The surface under this nanobody was made of a helix and an adjoining stretch of β-sheet, where a strand rich in serine and threonine offered small side chains and a backbone open to hydrogen bonding. It belonged to an Lrp/AsnC family transcriptional regulator, possibly just one domain of it.

Target: MVDAYILIEVKPGTEIQVREKLERMKEVKSVEAVYGDYDLISKVTVRNMQRLQEFITKKLRSIKDITSTTTMICLE

Starting nanobody: QVQLQESGGGLVQAGGSLRLSCAASGQTSSIFAMGWFRQAPGKEREFVALIVLSNGYTYYADSVQGRFTISRDNAETTVYLQMNSLKPEDTAVYYCAANRSGISDSPKRYAYWGQGTQVTVSS

Computed backbone of the complex, before any changes:
Amino acid sequence: MVDAYILIEVKPGTEIQVREKLERMKEVKSVEAVYGDYDLISKVTVRNMQRLQEFITKKLRSIKDITSTTTMICLE
Amino acid sequence: QVQLQESGGGLVQAGGSLRLSCAASGQTSSIFAMGWFRQAPGKEREFVALIVLSNGYTYYADSVQGRFTISRDNAETTVYLQMNSLKPEDTAVYYCAANRSGISDSPKRYAYWGQGTQVTVSS
Repeated sequence: MVDAYILIEVKPGTEIQVREKLERMKEVKSVEAVYGDYDLISKVTVRNMQRLQEFITKKLRSIKDITSTTTMICLE
Repeated sequence: QVQLQESGGGLVQAGGSLRLSCAASGQTSSIFAMGWFRQAPGKEREFVALIVLSNGYTYYADSVQGRFTISRDNAETTVYLQMNSLKPEDTAVYYCAANRSGISDSPKRYAYWGQGTQVTVSS
């Protein structure tokens, strides 16, 4: 299993809509709204590295209100 | 530290092709991903493509998907950007960048930058 945290910036005013879209995805374990330079932090769990890369390329990209993502892959 | 050197920029007609290279030197074992950003006059620097050095994962901006291919040399820490079907709107200074961790389309996540190479696409 591969865990990652995704740092997410969104278009202003879309935080709730983006959070809801992310929470419906089975790979997504949590989504938190945060203060600071990012709008959301999401924890995701997938079977392997290839599935993580597919998630980023396909599902994450499909959310057009996301302006930036940074995926930090957990060690272990 | 890591130093990045771009090469391969130039003038090309619309519909043409160009290949950029970026050679990394120094503490290259610390690099997680290398990528390309570009900046047209009067615009902000925008993401083009990245490659994760450990496994070859590639990720592209929507505007270049299907036309550009990022690749790497397994023997050296060098990445390439093959740019096909070039358009005048691809005209920009292209910057090579490298980070220490994360798959990111944000320039602020990249610790190392080249000096840039000019690409000009004429109609």

All structures and binding outcomes here were computed, not measured. Numbering runs sequentially along each chain, without an antibody scheme.

The nanobody's CDR2 and nearby framework met the target's helix at Q53, T57 and R61, while CDR3 ran along target residues S68 to T71 and reached E9. Each variant was built on the best design so far, the incumbent, and compared with it. Mutated positions always belong to the nanobody, and their contact partners to the target.

The first variant changed G to L at position 102, S to L at 104 and D to G at 105. G102 had grazed T71 and M72, S104 had hydrogen-bonded to T70, and D105 had paired backbones with T69. Predicted binding was sharply reduced, and no reliable complex emerged. Bulky leucines and a flexible glycine may have disrupted the strand pairing.

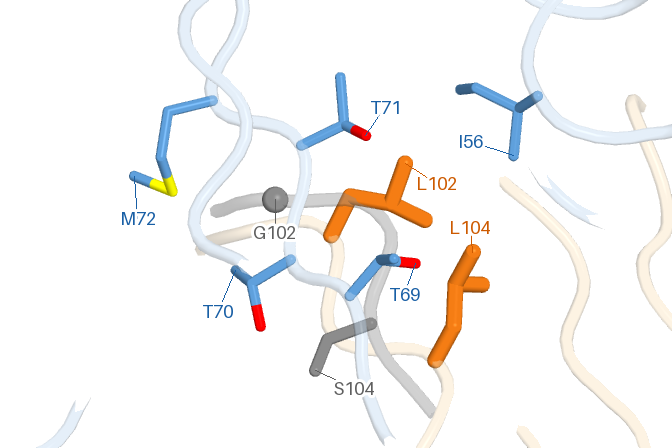
Leucines at 104 and 102, overlaid on the earlier pose near T69 to M72, with old side chains gray, new ones orange and target residues blue. Each close-up shows one of several predicted models, with close polar atoms joined by dashes; some don't hold up in repeat predictions, and the text doesn't count them.

Next came S to Y at position 101, I to L at 103 and S to Q at 106. The serines had brushed M72 and S68, respectively, and I103 had shared a backbone hydrogen bond with T71. The combination was predicted to weaken binding greatly. With the binding mode left uncertain, no mutation could be singled out.

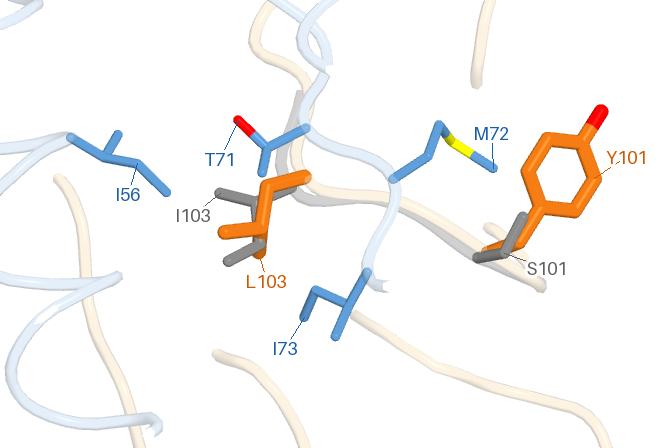
I to L at 103 and S to Y at 101, overlaid on the earlier pose near I56, T71 and M72.

Another variant took I to T at position 103, S to T at 104 and R to A at 109, altering the partners of T71 (I103) and T70 (S104 and R109). Predicted binding fell steeply, again without a dependable pose. Threonine keeps serine's hydroxyl, but its extra methyl may have been awkward so close to the strand.

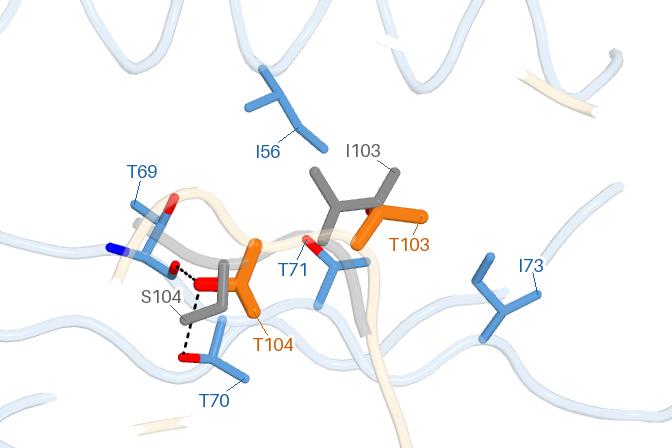
I to T at 103 and S to T at 104, with I56 and T69 to T71.

I to S at position 31 was combined with Y to F at 57 and G to A at 102. I31 had no lasting contact, Y57 lay against Q53 and hydrogen-bonded to T57, and G102 skimmed the strand. Predicted binding improved, and all three mutations entered the incumbent. F57 rested against Q53 and T57, neighboring Y59 gained contact with T57, and D105 hydrogen-bonded to S68. The tyrosine hydroxyl thus seemed dispensable, though the credit could not be divided.

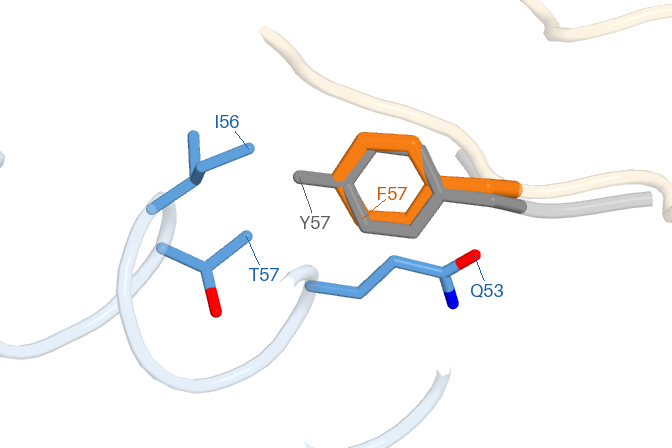
Y to F at 57, beside Q53, I56 and T57.

The following variant made A to I at position 33, S to R at 106 and R to E at 109. A33 had no regular target partner, S106 lightly touched E9, S68 and T70, and R109 leaned on T70. These changes were predicted to weaken binding. R106 hydrogen-bonded to Y38 and the D37 backbone, but K108 traded its salt bridge with E9 for one with D37, and I103 left I56. The new contacts apparently did not repay those displaced.

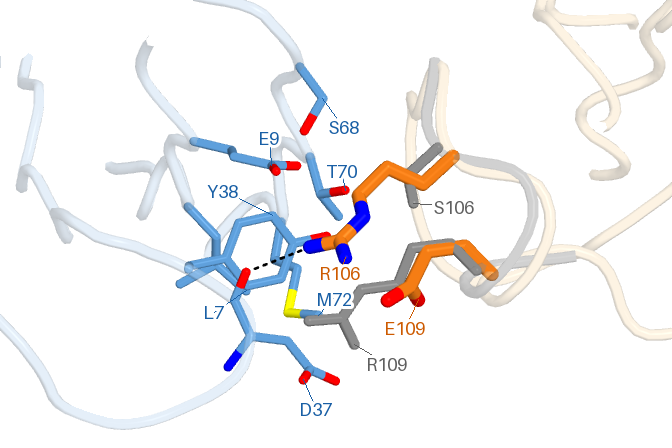
S to R at 106 and R to E at 109, near E9, D37, Y38 and T70.

S to L at position 101, S to V at 104 and R to I at 109 replaced polar residues that had grazed T71 and M72 (S101) or held T70 (S104 and R109). The result was a large reduction in predicted binding, with no convincing placement of the nanobody. Valine cannot make serine's side-chain hydrogen bond, which may have contributed.

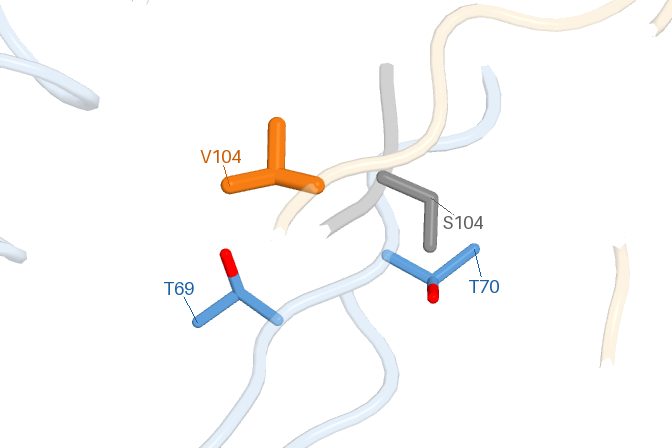
S to V at 104, overlaid on the earlier pose beside T69 and T70.

Y to I at position 59 was paired with S to A at 104. Y59 had spanned I56, T57 and R61, while S104 supplied its hydrogen bond to T70. Predicted binding dropped markedly. I59 reached only T57, and A104 still touched T70 but had no hydroxyl to offer. Either the lost aromatic coverage or the lost bond could have been responsible.

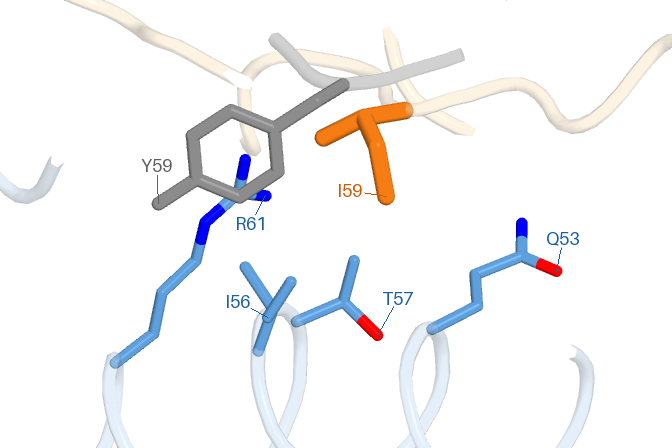
Y to I at 59, with I56, T57 and R61.

S to L at position 101 returned, now with I to M at 103. S101 had been at the fringe of T71 and M72, and I103 had nestled against I56 while bonding to the T71 backbone. The pair was predicted to weaken binding substantially. L101 found no stable partner, and M103 kept the backbone bond but lay against T71 and I73 instead of I56. Branched isoleucine may fit better between helix and strand.

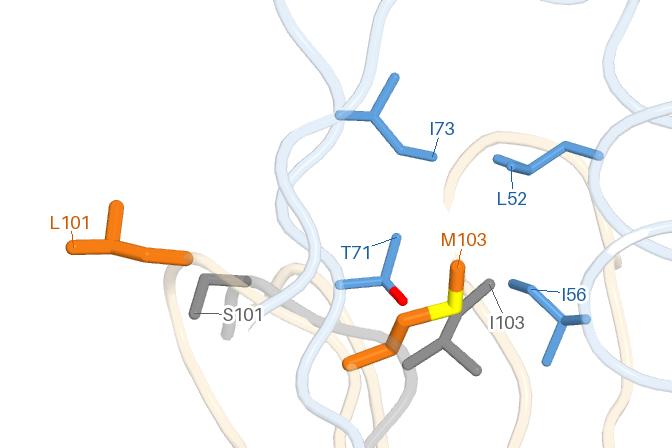
I to M at 103 and S to L at 101, with I56, T71 and I73.

Then came N to D at position 55, where asparagine had hydrogen-bonded to Q53, and S to F at 101, where serine had only skimmed the strand. Predicted binding was improved, making this the incumbent. D55 kept the Q53 bond, F101 settled against T70 and M72, and R109 gained a hydrogen bond to Y38, although D105 lost its bond to S68. A ring covering the methionine was a plausible benefit, but it was not tested alone.

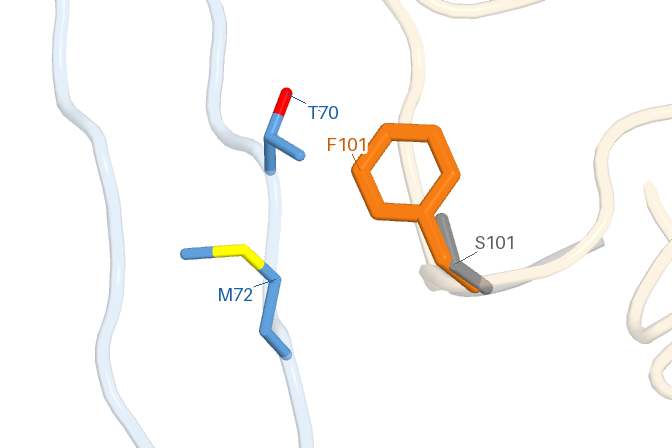
S to F at 101, next to T70 and M72.

A further variant changed S to L at position 31, which had no persistent contact, D to N at 55, the partner of Q53, and F to P at 101, which covered T70 and M72. Predicted binding was greatly reduced. L31 remained unengaged, while N55 and P101 made only glancing contacts. Proline may also have constrained the CDR3 backbone unfavorably.

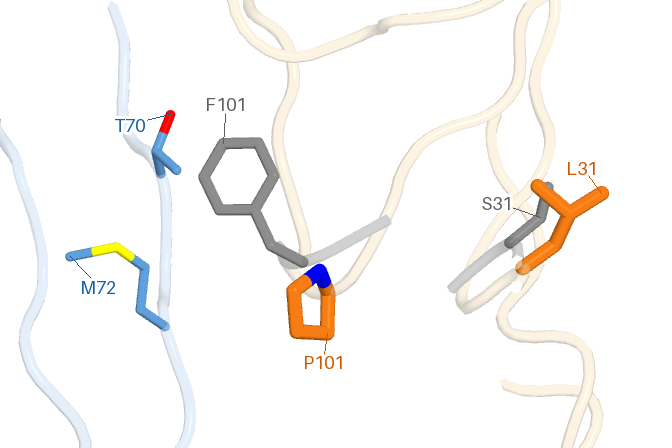
F to P at 101 and S to L at 31, with the target's T70 and M72.

F to S at position 101 and D to S at 105 removed the ring over T70 and M72 and the aspartate lying against S68 and bonded to T69. This was predicted to weaken binding. S105 preserved the bonds to the T69 backbone but lost the S68 contact, S101 merely brushed T71, and R109 lost its bond to Y38. Thinner packing along the strand was a possible cause.

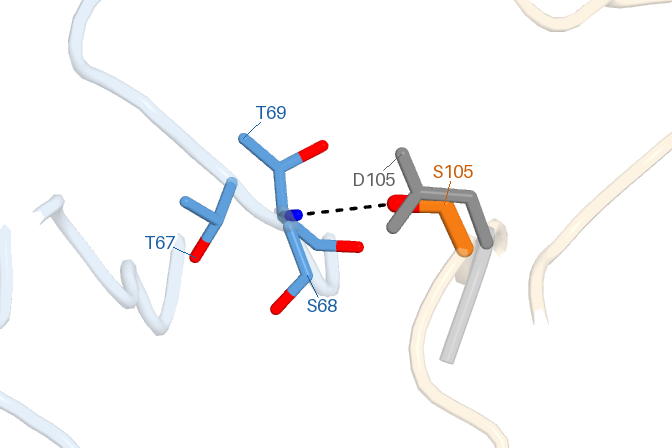
D to S at 105, alongside T67, S68 and T69.

Two arginines were exchanged next, R to S at position 100 and R to A at 109. R100 had no consistent target contact, whereas R109 touched T70 and hydrogen-bonded to Y38. Predicted binding improved, and both mutations were carried forward. S100 was also unengaged and A109 only grazed T70, but K108 gained a hydrogen bond to the D37 backbone. Removing long, charged side chains may have let the loop settle.

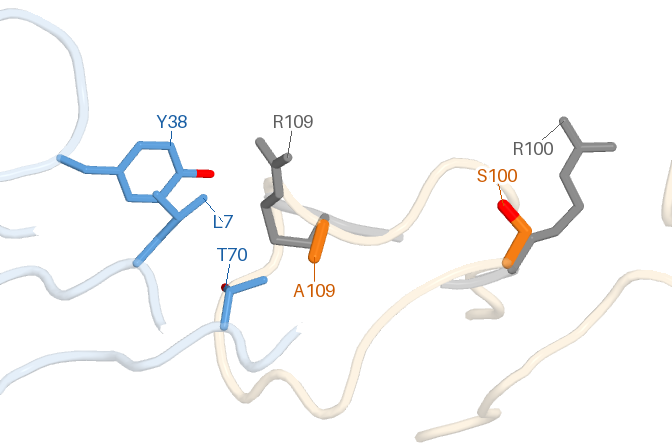
R to A at 109 and R to S at 100, with L7, Y38 and T70.

I to Q at position 103 and S to R at 104 replaced the residues engaging I56 and T69 to T71. Predicted binding suffered heavily, and no trustworthy pose was found. Long polar side chains probably suited neither the hydrophobic I56 contact nor the close approach to the strand.

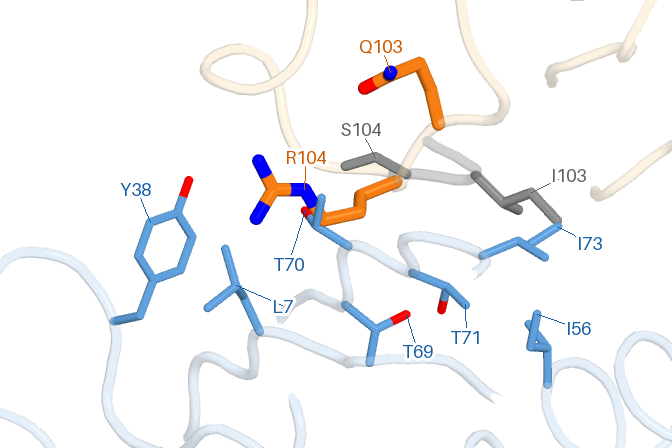
S to R at 104 and I to Q at 103, overlaid on the earlier pose near I56 and T69 to T71.

D to G at position 55 and F to N at 101 altered the contacts with Q53 and with T70 and M72, respectively. Predicted binding was essentially unchanged, so the incumbent stayed. G55 had no lasting partner and N101 only skirted T71 and M72. Neither the Q53 bond nor the ring appeared essential in this background, which cautions against crediting them for the earlier gain.

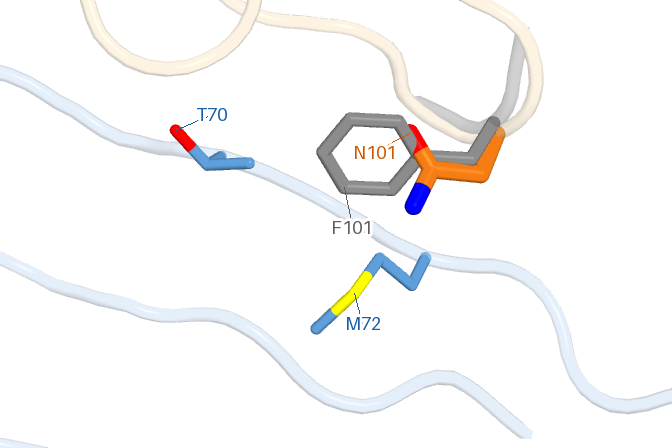
F to N at 101, beside T70 and M72.

S to L at position 31 and A to T at 33, both without regular target partners, accompanied S to R at 106, where serine lightly touched E9 and the strand. The trio was predicted to weaken binding severely. R106 formed a salt bridge with E9 and bonded to Y38, while K108 lost its links to E9 and D37, and I103 lost I56. Arginine seemed to compete with K108, though both R106 variants also changed position 33.

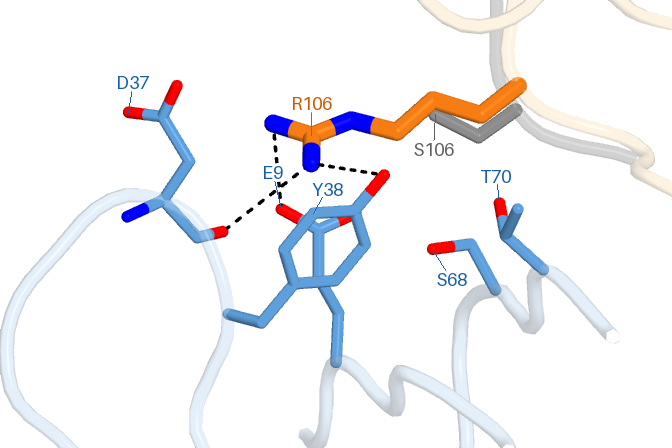
S to R at 106, among E9, D37 and Y38.

D to N at position 55, F to L at 57 and A to H at 102 changed the hydrogen-bond partner of Q53, the ring against Q53 and T57, and a small residue grazing the strand. Predicted binding was much reduced. N55 lost the bond, L57 exchanged T57 for M49, and H102 took over T70 and M72 from F101, while I103 lost I56. The larger histidine may have pushed CDR3 out of place.

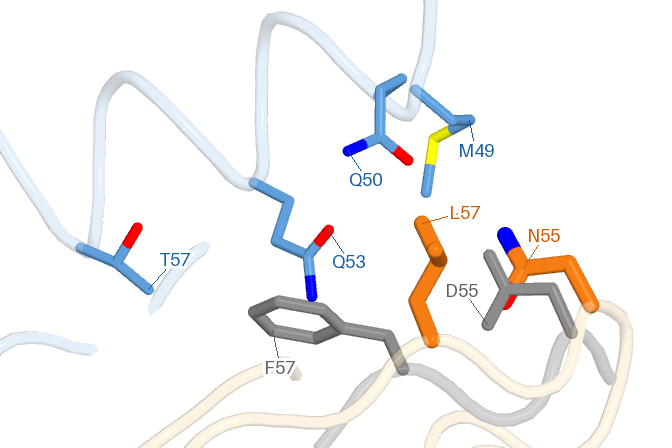
F to L at 57 and D to N at 55, with M49, Q53 and T57.

The best design overall was the incumbent carrying S31, D55, F57, S100, F101, A102 and A109. Its interface was modelled with confidence, and its predicted binding was greatly improved over the start.

Final nanobody: QVQLQESGGGLVQAGGSLRLSCAASGQTSSSFAMGWFRQAPGKEREFVALIVLSDGFTYYADSVQGRFTISRDNAETTVYLQMNSLKPEDTAVYYCAANSFAISDSPKAYAYWGQGTQVTVSS

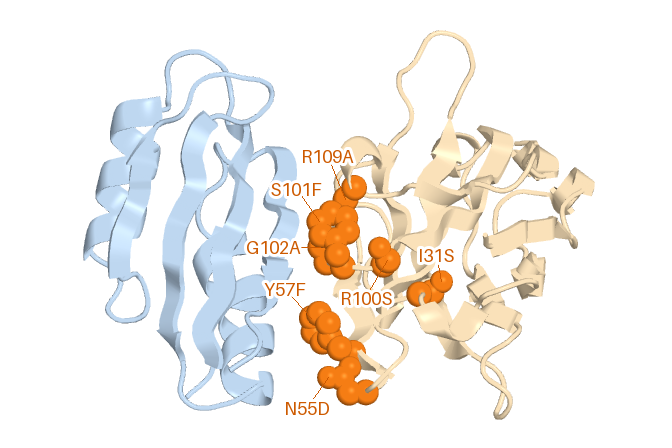
The final complex, with the target pale blue, the nanobody pale orange and side chains differing from the start as orange spheres.

For this target, the predictions favored a CDR3 that paired its backbone with T69 and T71, with isoleucine at 103 against I56, serine at 104 bonding to T70, and aspartate at 105 beside S68. Every variant altering these positions fared worse, although each carried other mutations too. On the helix, they favored aromatic rings at 57 and 59, with the untested Y60 and D62 holding R61. The nanobody's K108 was best left free to reach the target's E9 and D37.

Small residues suited positions 100, 102, 106 and 109, while 55 and 101 allowed some latitude. The predictions argued against bulk at 102, arginine at 106, replacing S104, and new contacts that cost I103 its hold on I56.